The target here was a GLPGLI family protein from the bacterium Chryseobacterium, and the sequence modelled may be only one domain of it. The binder was a minibinder of 94 residues. Every structure and every binding outcome described below was computed; nothing was measured at the bench, so whether any of these designs really binds is unknown.

Target sequence: MKKILYSFLLFSSVTLFAQQKNPAVKFAVADNAIGTVELFNTTTIKNLMQVSKVYNNPASFPQSLQKYSSVFTKGITEYKFKNGQNPFDKMALSEINVQYNIPADNPVFIEGYEFTDTSALIYPQIRKKMEVKDYNGKKTLFIYTTE

Starting binder sequence: DLLDFLGEDVRREGEAIPQGIRRGHRLVVRRAFRAFRRIIRFLKENGYSSEDFRRVFGEFLDDVDEIERLRDRLPPEDQRELDELVAEIRRLAQ

Structure prediction before any mutation:
């Protein structure tokens, strides 16, 4: 009995790590694309942008962000580009999947957060490390925003 | 430095073009074209110099020969768009 329970806890721990959301990441949005607070506050970018609004929980999201309520459970910071000038590249997760020979609709994980709607746009600069793994029988992209 | 950041975007999209052509992923190629135009428009509207354009697009121009070898695999309208884009970048980076 005790040996069986110990084995279950070990398997649960391994599975939990494979699916664990990183609570340290602070997602942000600008011009309808997902980035991070860390990216947008870098010295290279901060002069082009400013914080527009802070949403502390999904209940306060405007309609344009409601599709992310299940992902951004701790809220999100919205930035705007000054003078409407956004020179930065934005990519749909589906487009990134295709570049890696992954079916366009396969879910993508960013810091452990699962994005099943791969029409979501991101700033590619958040990709510091990427892995392709088998997840639930599907070739799946895992994106990490720190090295 | 903003120009280094834009240069990384150009590098990423420039590397995607030959891969997209080889794999027949037209949308990947066309999206790279749009990204380049967005950066070009931004740099022109903000008065950046030819040296700044070379700093952002120089690696792409150095690698353009590979794209030129694959050019005939593109649809005719994409070939024309690629030619116009490359020519404009060369002129701006002179």
């Amino acid at each position: 009995m005790k040996k069986i329970l110990y084995s279950f806890l070990l398997f649960s721990s391994v599975t939990l790590f494979a699916q664990q959301k990183n609570p340290a990441v602070k997602f942000a949005v600008a011009d309808n694309a997902i980035g991070t607070v860390e990216l947008f506050n870098t010295t290279t970018i901060k002069n082009l942008m400013q914080v527009s609004k802070v949403y502390n929980n999904p209940a306060s999201f405007p309609q344009s962000l409601q599709k992310y309520s299940s992902v951004f459970t701790k809220g999100i910071t919205e930035y705007k580009f000054k003078n409407g000038q956004n020179p930065f590249d934005k990519m749909a997760l589906s487009e990134i999947n295709v570049q890696y020979n992954i079916p366009a609709d396969n879910p993508v994980f960013i810091e452990g957060y699962e994005f099943t709607d791969t029409s979501a746009l991101i700033y590619p600069q958040i990709r510091k490390k990427m892995e392709v793994k088998d997840y639930n029988g599907k070739k799946t992209l895992f994106i990490y925003t720190t090295e | 430095d903003l120009l280094d950041f834009l240069g990384e975007d150009v590098r990423r999209e420039g590397e995607a073009i030959p891969q997209g052509i080889r794999r027949g992923h037209r949308l990947v190629v066309r999206r790279a074209f749009r990204a380049f135009r967005r950066i070009i428009r931004f740099l022109k509207e903000n008065g950046y110099s030819s040296e700044d354009f070379r700093r952002v697009f120089g690696e792409f121009l150095d690698d353009v020969d590979e794209i030129e070898r694959l050019r005939d695999r593109l649809p005719p309208e994409d070939q024309r768009e690629l030619d116009e884009l490359v020519a404009e970048i060369r002129r701006l980076a002179q």

The target site combined helical and loop surface. Leu39, Thr44, Ile45 and Leu48 offered a largely greasy helical face, with Pro124 and Gln125 nearby. A loop running from Gln85 through Pro87, Phe88, Asp89 and Lys90 to Met91 crossed the middle. Beyond it lay Glu95, Val98, Gln99 and Asn101. The site was therefore part hydrophobic and part acidic.

In its modelled pose, the starting binder met this surface with its first two helices. On helix 1, Leu2, Phe5 and Leu6 covered the greasy patch around the target's Phe88, while Asp9 and Arg12 engaged the stretch from Asp89 to Gln125. On helix 2, Arg31 paired with the target's Asp89 and Glu95, and Phe42 sat against Gln85 and Pro87. This was the first baseline. Each step tried a change on the best design so far, which was replaced only when a variant was predicted to be better.

Let's talk about leucine 2 to aspartate, on helix 1. It was predicted to hurt binding to the target, by a plain margin. Leu2 had rested against the target's Leu48 and Phe88. Asp2 lost both contacts, and its backbone hydrogen-bonded to Thr44 instead. A likely reason is that a charged side chain is a poor match for two hydrophobic neighbors. The baseline stayed as it was.

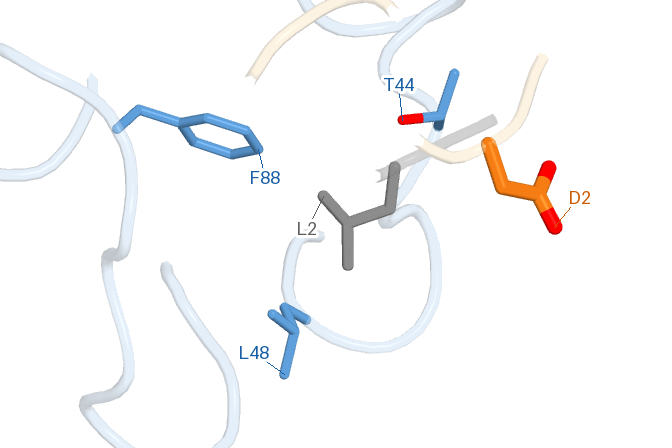
Close-up of leucine 2 to aspartate, with the old side chain in gray, the new one in orange and the target's Leu48, Phe88 and Thr44 in blue. In every panel, a dashed line is a polar contact in that particular model; the text follows the consensus of the predictions, so the two can differ.

Binding of the binder after arginine 31 to lysine, on helix 2, was predicted to be far worse than that of the baseline. Arg31 had formed salt bridges with the target's Asp89 and Glu95 and lain against Met91. With lysine, the model could not settle on a reliable complex, so there were no new contacts to compare. Lysine keeps the positive charge, which suggests that charge alone was not enough and that arginine's larger, flatter head group mattered. The baseline was kept.

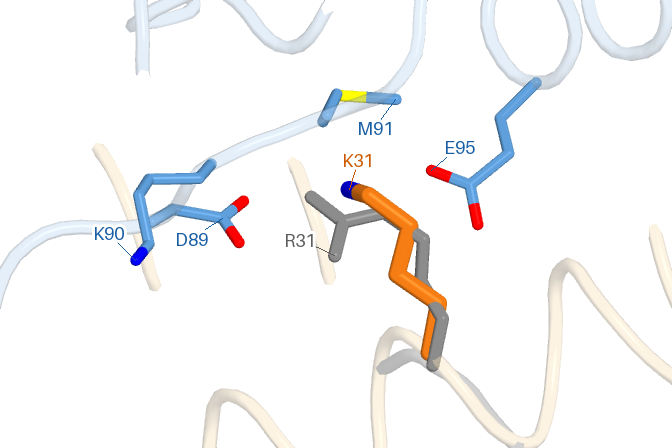
Close-up of arginine 31 to lysine, laid onto the earlier design's pose, with the target's Asp89, Lys90, Met91 and Glu95.

Carrying asparagine 46 to glutamine, near the far end of helix 2, the binder was probably a much weaker binder than the baseline. Asn46 had made only a marginal contact with the target's Gln85. The variant gave no dependable pose. Glutamine is just a slightly longer version of the same amide, and so slight a contact does not explain so large a predicted loss. The change was dropped.

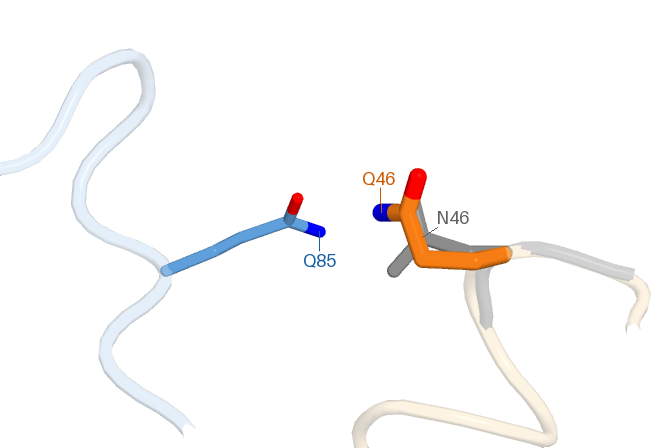
Close-up of asparagine 46 to glutamine, laid onto the earlier design's pose, with the target's Gln85.

Let's talk about histidine 25 to tyrosine, in the loop between the first two helices. It was not predicted to change binding to the target noticeably. His25 had sat against the target's Val98, and Tyr25 did the same, while the binder's Arg23 picked up a hydrogen bond to Asn101. One aromatic ring probably stood in for another here, with little net effect. The baseline did not move.

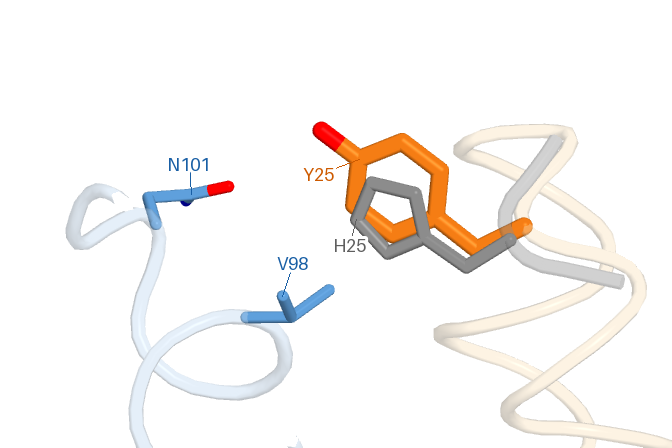
Close-up of histidine 25 to tyrosine, with the target's Val98 and Asn101.

Binding of the binder after aspartate 9 to tyrosine, on helix 1, was predicted to be about on par with that of the baseline. Asp9 had hydrogen-bonded to the backbone of the target's Asp89 and to the Gln125 side chain. Tyr9 kept the first bond, lost the second and rested on Pro124. Around it, the binder's Arg12 gave up its salt bridge with Asp89, while Arg34 gained one. Losses and gains seem to have roughly cancelled. Aspartate stayed in the baseline.

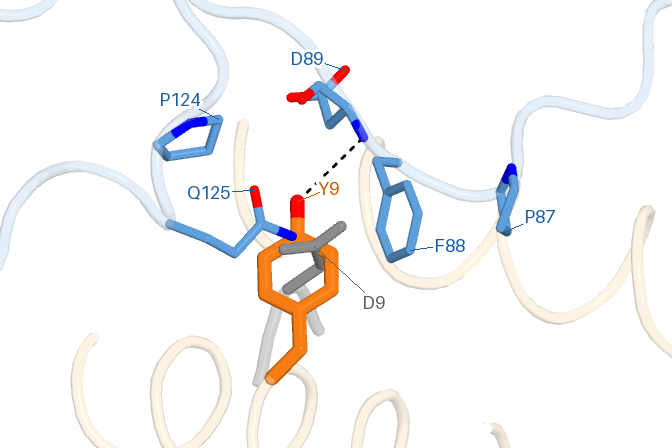
Close-up of aspartate 9 to tyrosine, with the target's Pro87, Phe88, Asp89, Pro124 and Gln125.

Carrying asparagine 46 to arginine, the binder was probably a far weaker binder than the baseline. Again the starting point was a marginal touch on the target's Gln85, and again the model found no trustworthy arrangement for the variant. Arginine is much larger than asparagine and charged, but with no reliable pose the contacts cannot show whether either property was to blame. Asparagine was retained.

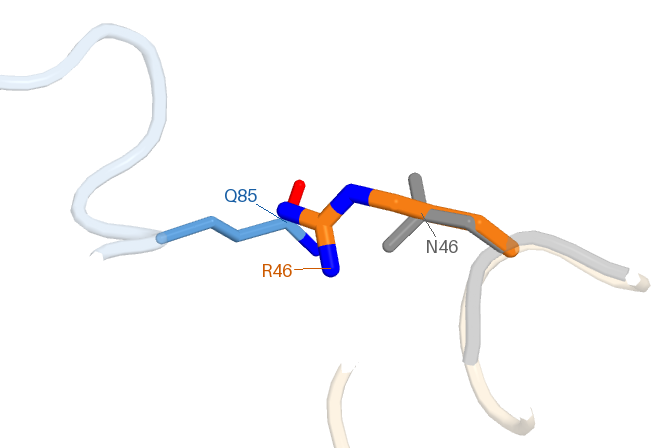
Close-up of asparagine 46 to arginine, laid onto the earlier design's pose, with the target's Gln85.

Let's talk about leucine 27 to tyrosine, at the start of helix 2. It was predicted to help binding to the target. Leu27 had made no lasting contact, and Tyr27 only grazed Val98. Other binder residues shifted: Glu8 now lay against Gln125, Arg38 hydrogen-bonded to the backbone of Pro87, and Phe42 reached Leu48. Against that, Arg23, His25 and Val28 lost their contacts with Val98 and Gln99. The contacts pulled both ways, so they do not clearly explain the gain. Tyr27 was carried forward in a new baseline.

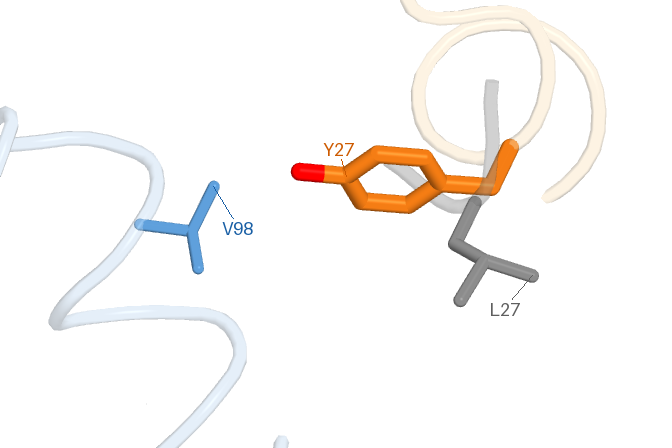
Close-up of leucine 27 to tyrosine, with the target's Val98.

Binding of the binder after phenylalanine 42 to tryptophan, on helix 2, was predicted to be worse than that of the baseline. Phe42 had packed against the target's Leu48, Gln85 and Pro87, and Trp42 touched the same three residues. The list of contacts therefore offers no explanation; tryptophan's extra bulk may simply have fitted less well. Phenylalanine stayed.

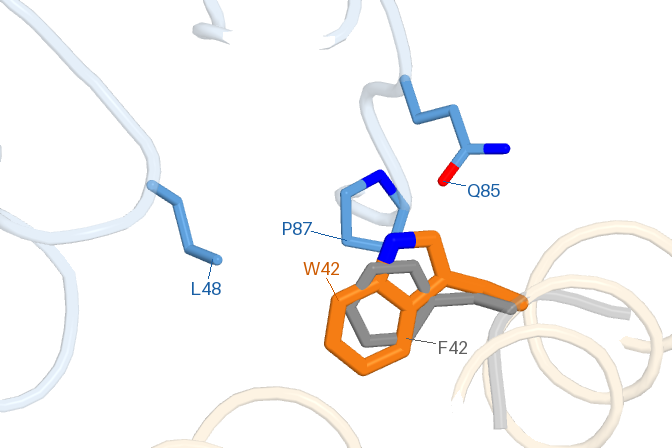
Close-up of phenylalanine 42 to tryptophan, with the target's Leu48, Gln85 and Pro87.

Carrying aspartate 9 to tyrosine, now tried alongside Tyr27, the binder was probably a far weaker binder than the baseline. Tyr9 still hydrogen-bonded to the backbone of the target's Asp89 and packed on Phe88, and the binder's Arg34 again gained a salt bridge with Asp89. But the Asp9 bond to Gln125 was gone, and this time Phe5 and Glu8 also lost their contacts with Gln125. That wider loss may be why the same change cost more here than before. Aspartate was kept.

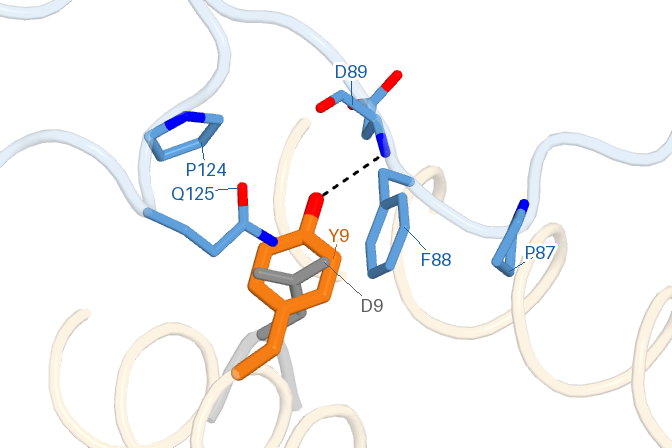
Close-up of aspartate 9 to tyrosine on the baseline carrying Tyr27, with the target's Pro87, Phe88, Asp89, Pro124 and Gln125.

Let's talk about leucine 6 to alanine, on helix 1. It was predicted to hurt binding to the target badly. Leu6 had covered the target's Pro87 and Phe88. The alanine variant produced no pose firm enough to read contacts from. Alanine is still nonpolar but much smaller, so the likeliest reason is lost hydrophobic cover over those two residues. Leucine remained in the baseline.

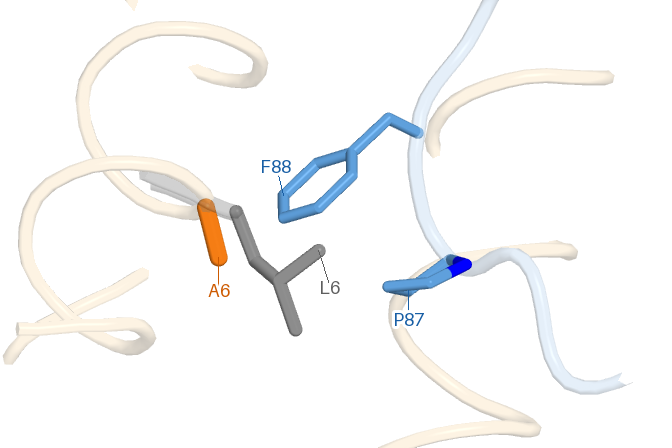
Close-up of leucine 6 to alanine, with the target's Pro87 and Phe88.

Binding of the binder after arginine 23 to asparagine, at the end of helix 1, was predicted to be worse than that of the baseline. Arg23 had only skimmed the target's Gln99 and Asn101, and Asn23 made no lasting contact at all. The binder's Arg38 also lost its hydrogen bond to the backbone of Pro87. The shorter side chain probably had too little reach for this part of the site. Arginine stayed.

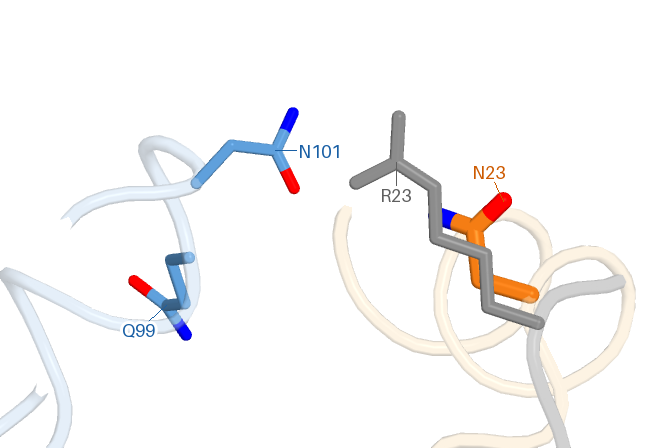
Close-up of arginine 23 to asparagine, with the target's Gln99 and Asn101.

Carrying asparagine 46 to lysine, the binder was probably little different from the baseline. Lys46 brushed the target's Gln85 just as Asn46 had, and no other contact changed. With the contacts unaltered, a neutral result is unsurprising. It also suggests that a long, positively charged side chain is not ruled out at this position, at least alongside Tyr27. The baseline was unchanged.

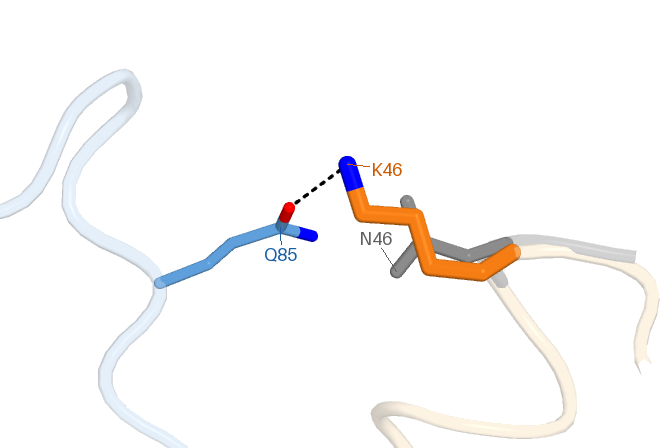
Close-up of asparagine 46 to lysine, with the target's Gln85.

Let's talk about valine 28 to phenylalanine, on helix 2 beside Tyr27. It was predicted to help binding to the target. In the baseline, Val28 had no lasting contact. Phe28 packed against Glu95, Val98 and Gln99. Nearby, the binder's Arg23 gained hydrogen bonds to the backbone of Val98 and to Asn101, and Tyr27 formed one with Glu95. The larger aromatic side chain probably filled space that valine was too small to reach. Phe28 joined Tyr27 in the new baseline.

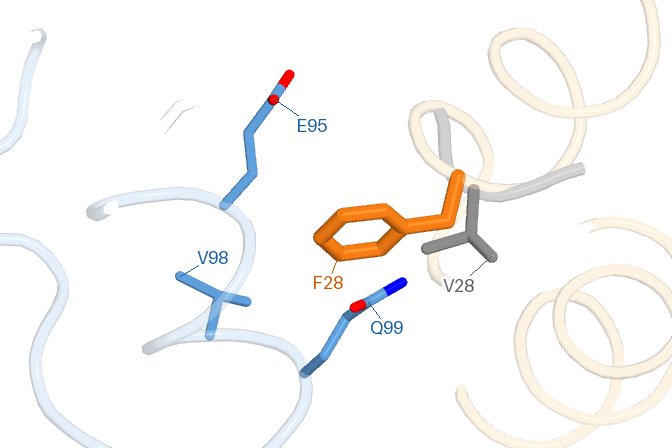
Close-up of valine 28 to phenylalanine, with the target's Glu95, Val98 and Gln99.

Binding of the binder after asparagine 46 to histidine was predicted to be roughly on par with that of the baseline. His46 kept the same faint touch on the target's Gln85. The binder's Arg23 lost its hydrogen bond to the backbone of Val98, without any clear predicted cost. The position probably adds little direct contact of its own. Asparagine was left in place.

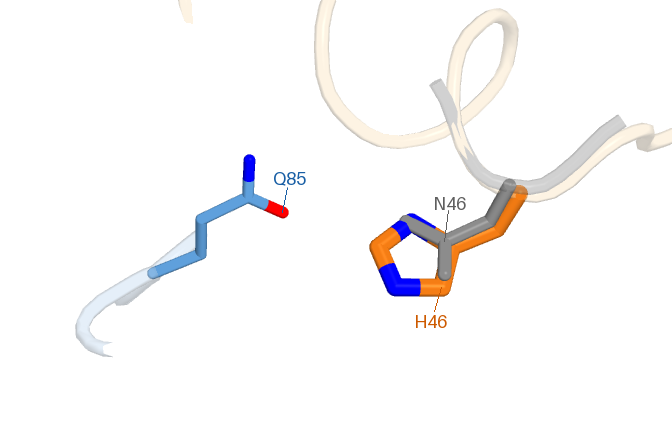
Close-up of asparagine 46 to histidine, with the target's Gln85.

Carrying phenylalanine 42 to leucine, the binder was probably a much weaker binder than the baseline. Phe42 had been packing on the target's Gln85 and Pro87, and with leucine the model no longer gave a reliable complex. Leucine is hydrophobic too, so greasiness alone does not seem to suffice; the aromatic ring probably mattered. Phenylalanine was kept.

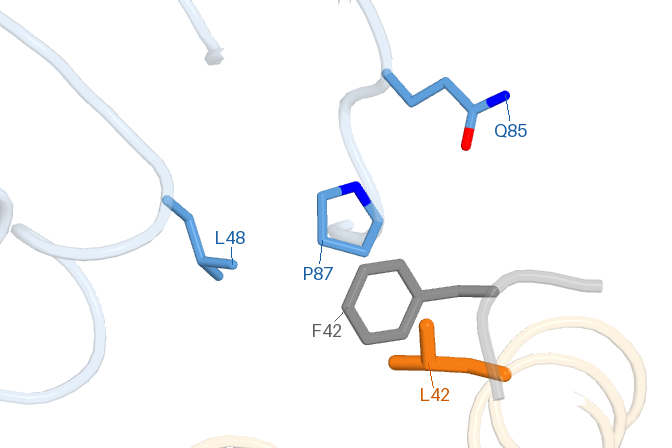
Close-up of phenylalanine 42 to leucine, with the target's Leu48, Gln85 and Pro87.

Let's talk about alanine 35 to arginine, in the middle of helix 2. It was predicted to hurt binding to the target severely. Ala35 had barely met the target's Asp89. Arg35 made contacts of its own, packing on Phe88 and Asp89 and hydrogen-bonding to the backbone of Pro87. In exchange, the binder's Asp9 and Glu13 no longer packed on Asp89, and Arg12 lost its salt bridge there. The bulky newcomer probably displaced helix 1 from Asp89. Alanine stayed.

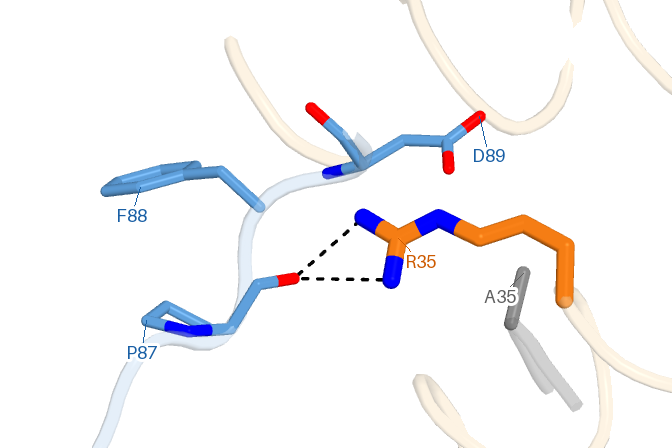
Close-up of alanine 35 to arginine, with the target's Pro87, Phe88 and Asp89.

Binding of the binder after alanine 35 to histidine was predicted to be worse than that of the baseline. His35 packed on the target's Asp89, but the binder's Asp9 lost both its packing and its hydrogen bond there, and Arg12 lost its salt bridge. As with arginine, a larger side chain at this spot probably crowded out contacts already in place. The baseline stood.

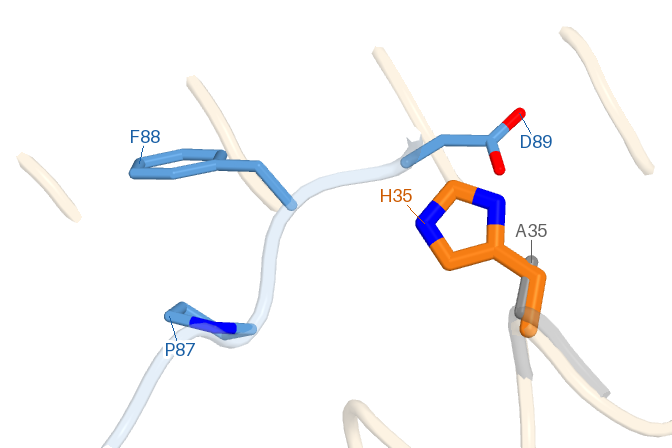
Close-up of alanine 35 to histidine, with the target's Pro87, Phe88 and Asp89.

The best design of the run was therefore the starting binder with two changes, leucine 27 to tyrosine and valine 28 to phenylalanine. Together they were predicted to make it a far better binder than the start.

Best binder sequence: DLLDFLGEDVRREGEAIPQGIRRGHRYFVRRAFRAFRRIIRFLKENGYSSEDFRRVFGEFLDDVDEIERLRDRLPPEDQRELDELVAEIRRLAQ

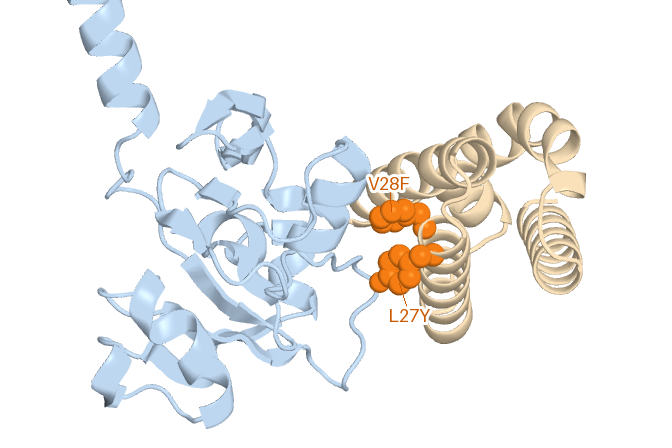
The whole final complex, with the target in pale blue, the binder in pale orange and the side chains that differ from the start as orange spheres.

Taken together, the predictions favor a binder that covers the target's greasy patch, answers its acidic residues with arginine, and leaves room for both. On helix 1, position 2 favored leucine over aspartate against Leu48 and Phe88, and position 6 favored leucine over the smaller alanine against Pro87 and Phe88. On helix 2, position 42 favored phenylalanine against Gln85 and Pro87; both tryptophan and leucine were predicted to be worse.

For the charged part of the site, arginine 31 is the residue to protect: it pairs with the target's Asp89 and Glu95, and even lysine was predicted to fall far short. Arginine 23 was favored over asparagine near Val98, Gln99 and Asn101. Aspartate 9 is the safer choice beside Asp89 and Gln125, since tyrosine was neutral on the starting design but costly once Tyr27 was present.

Around Glu95, Val98 and Gln99, the predictions favored aromatic side chains at positions 27 and 28. The case for phenylalanine 28 is the clearer one, because it made new contacts itself; the benefit of tyrosine 27 was predicted but not well explained. At position 25, histidine and tyrosine looked interchangeable on the starting design.

Two positions call for restraint. Alanine 35 is best left small, because both larger replacements cost helix 1 its hold on Asp89. Position 46 is harder to read: lysine and histidine were tolerated, while glutamine and arginine were predicted to be far worse. Those pairs were tried on different baselines, so no simple rule about size or charge follows, and keeping asparagine is the cautious option.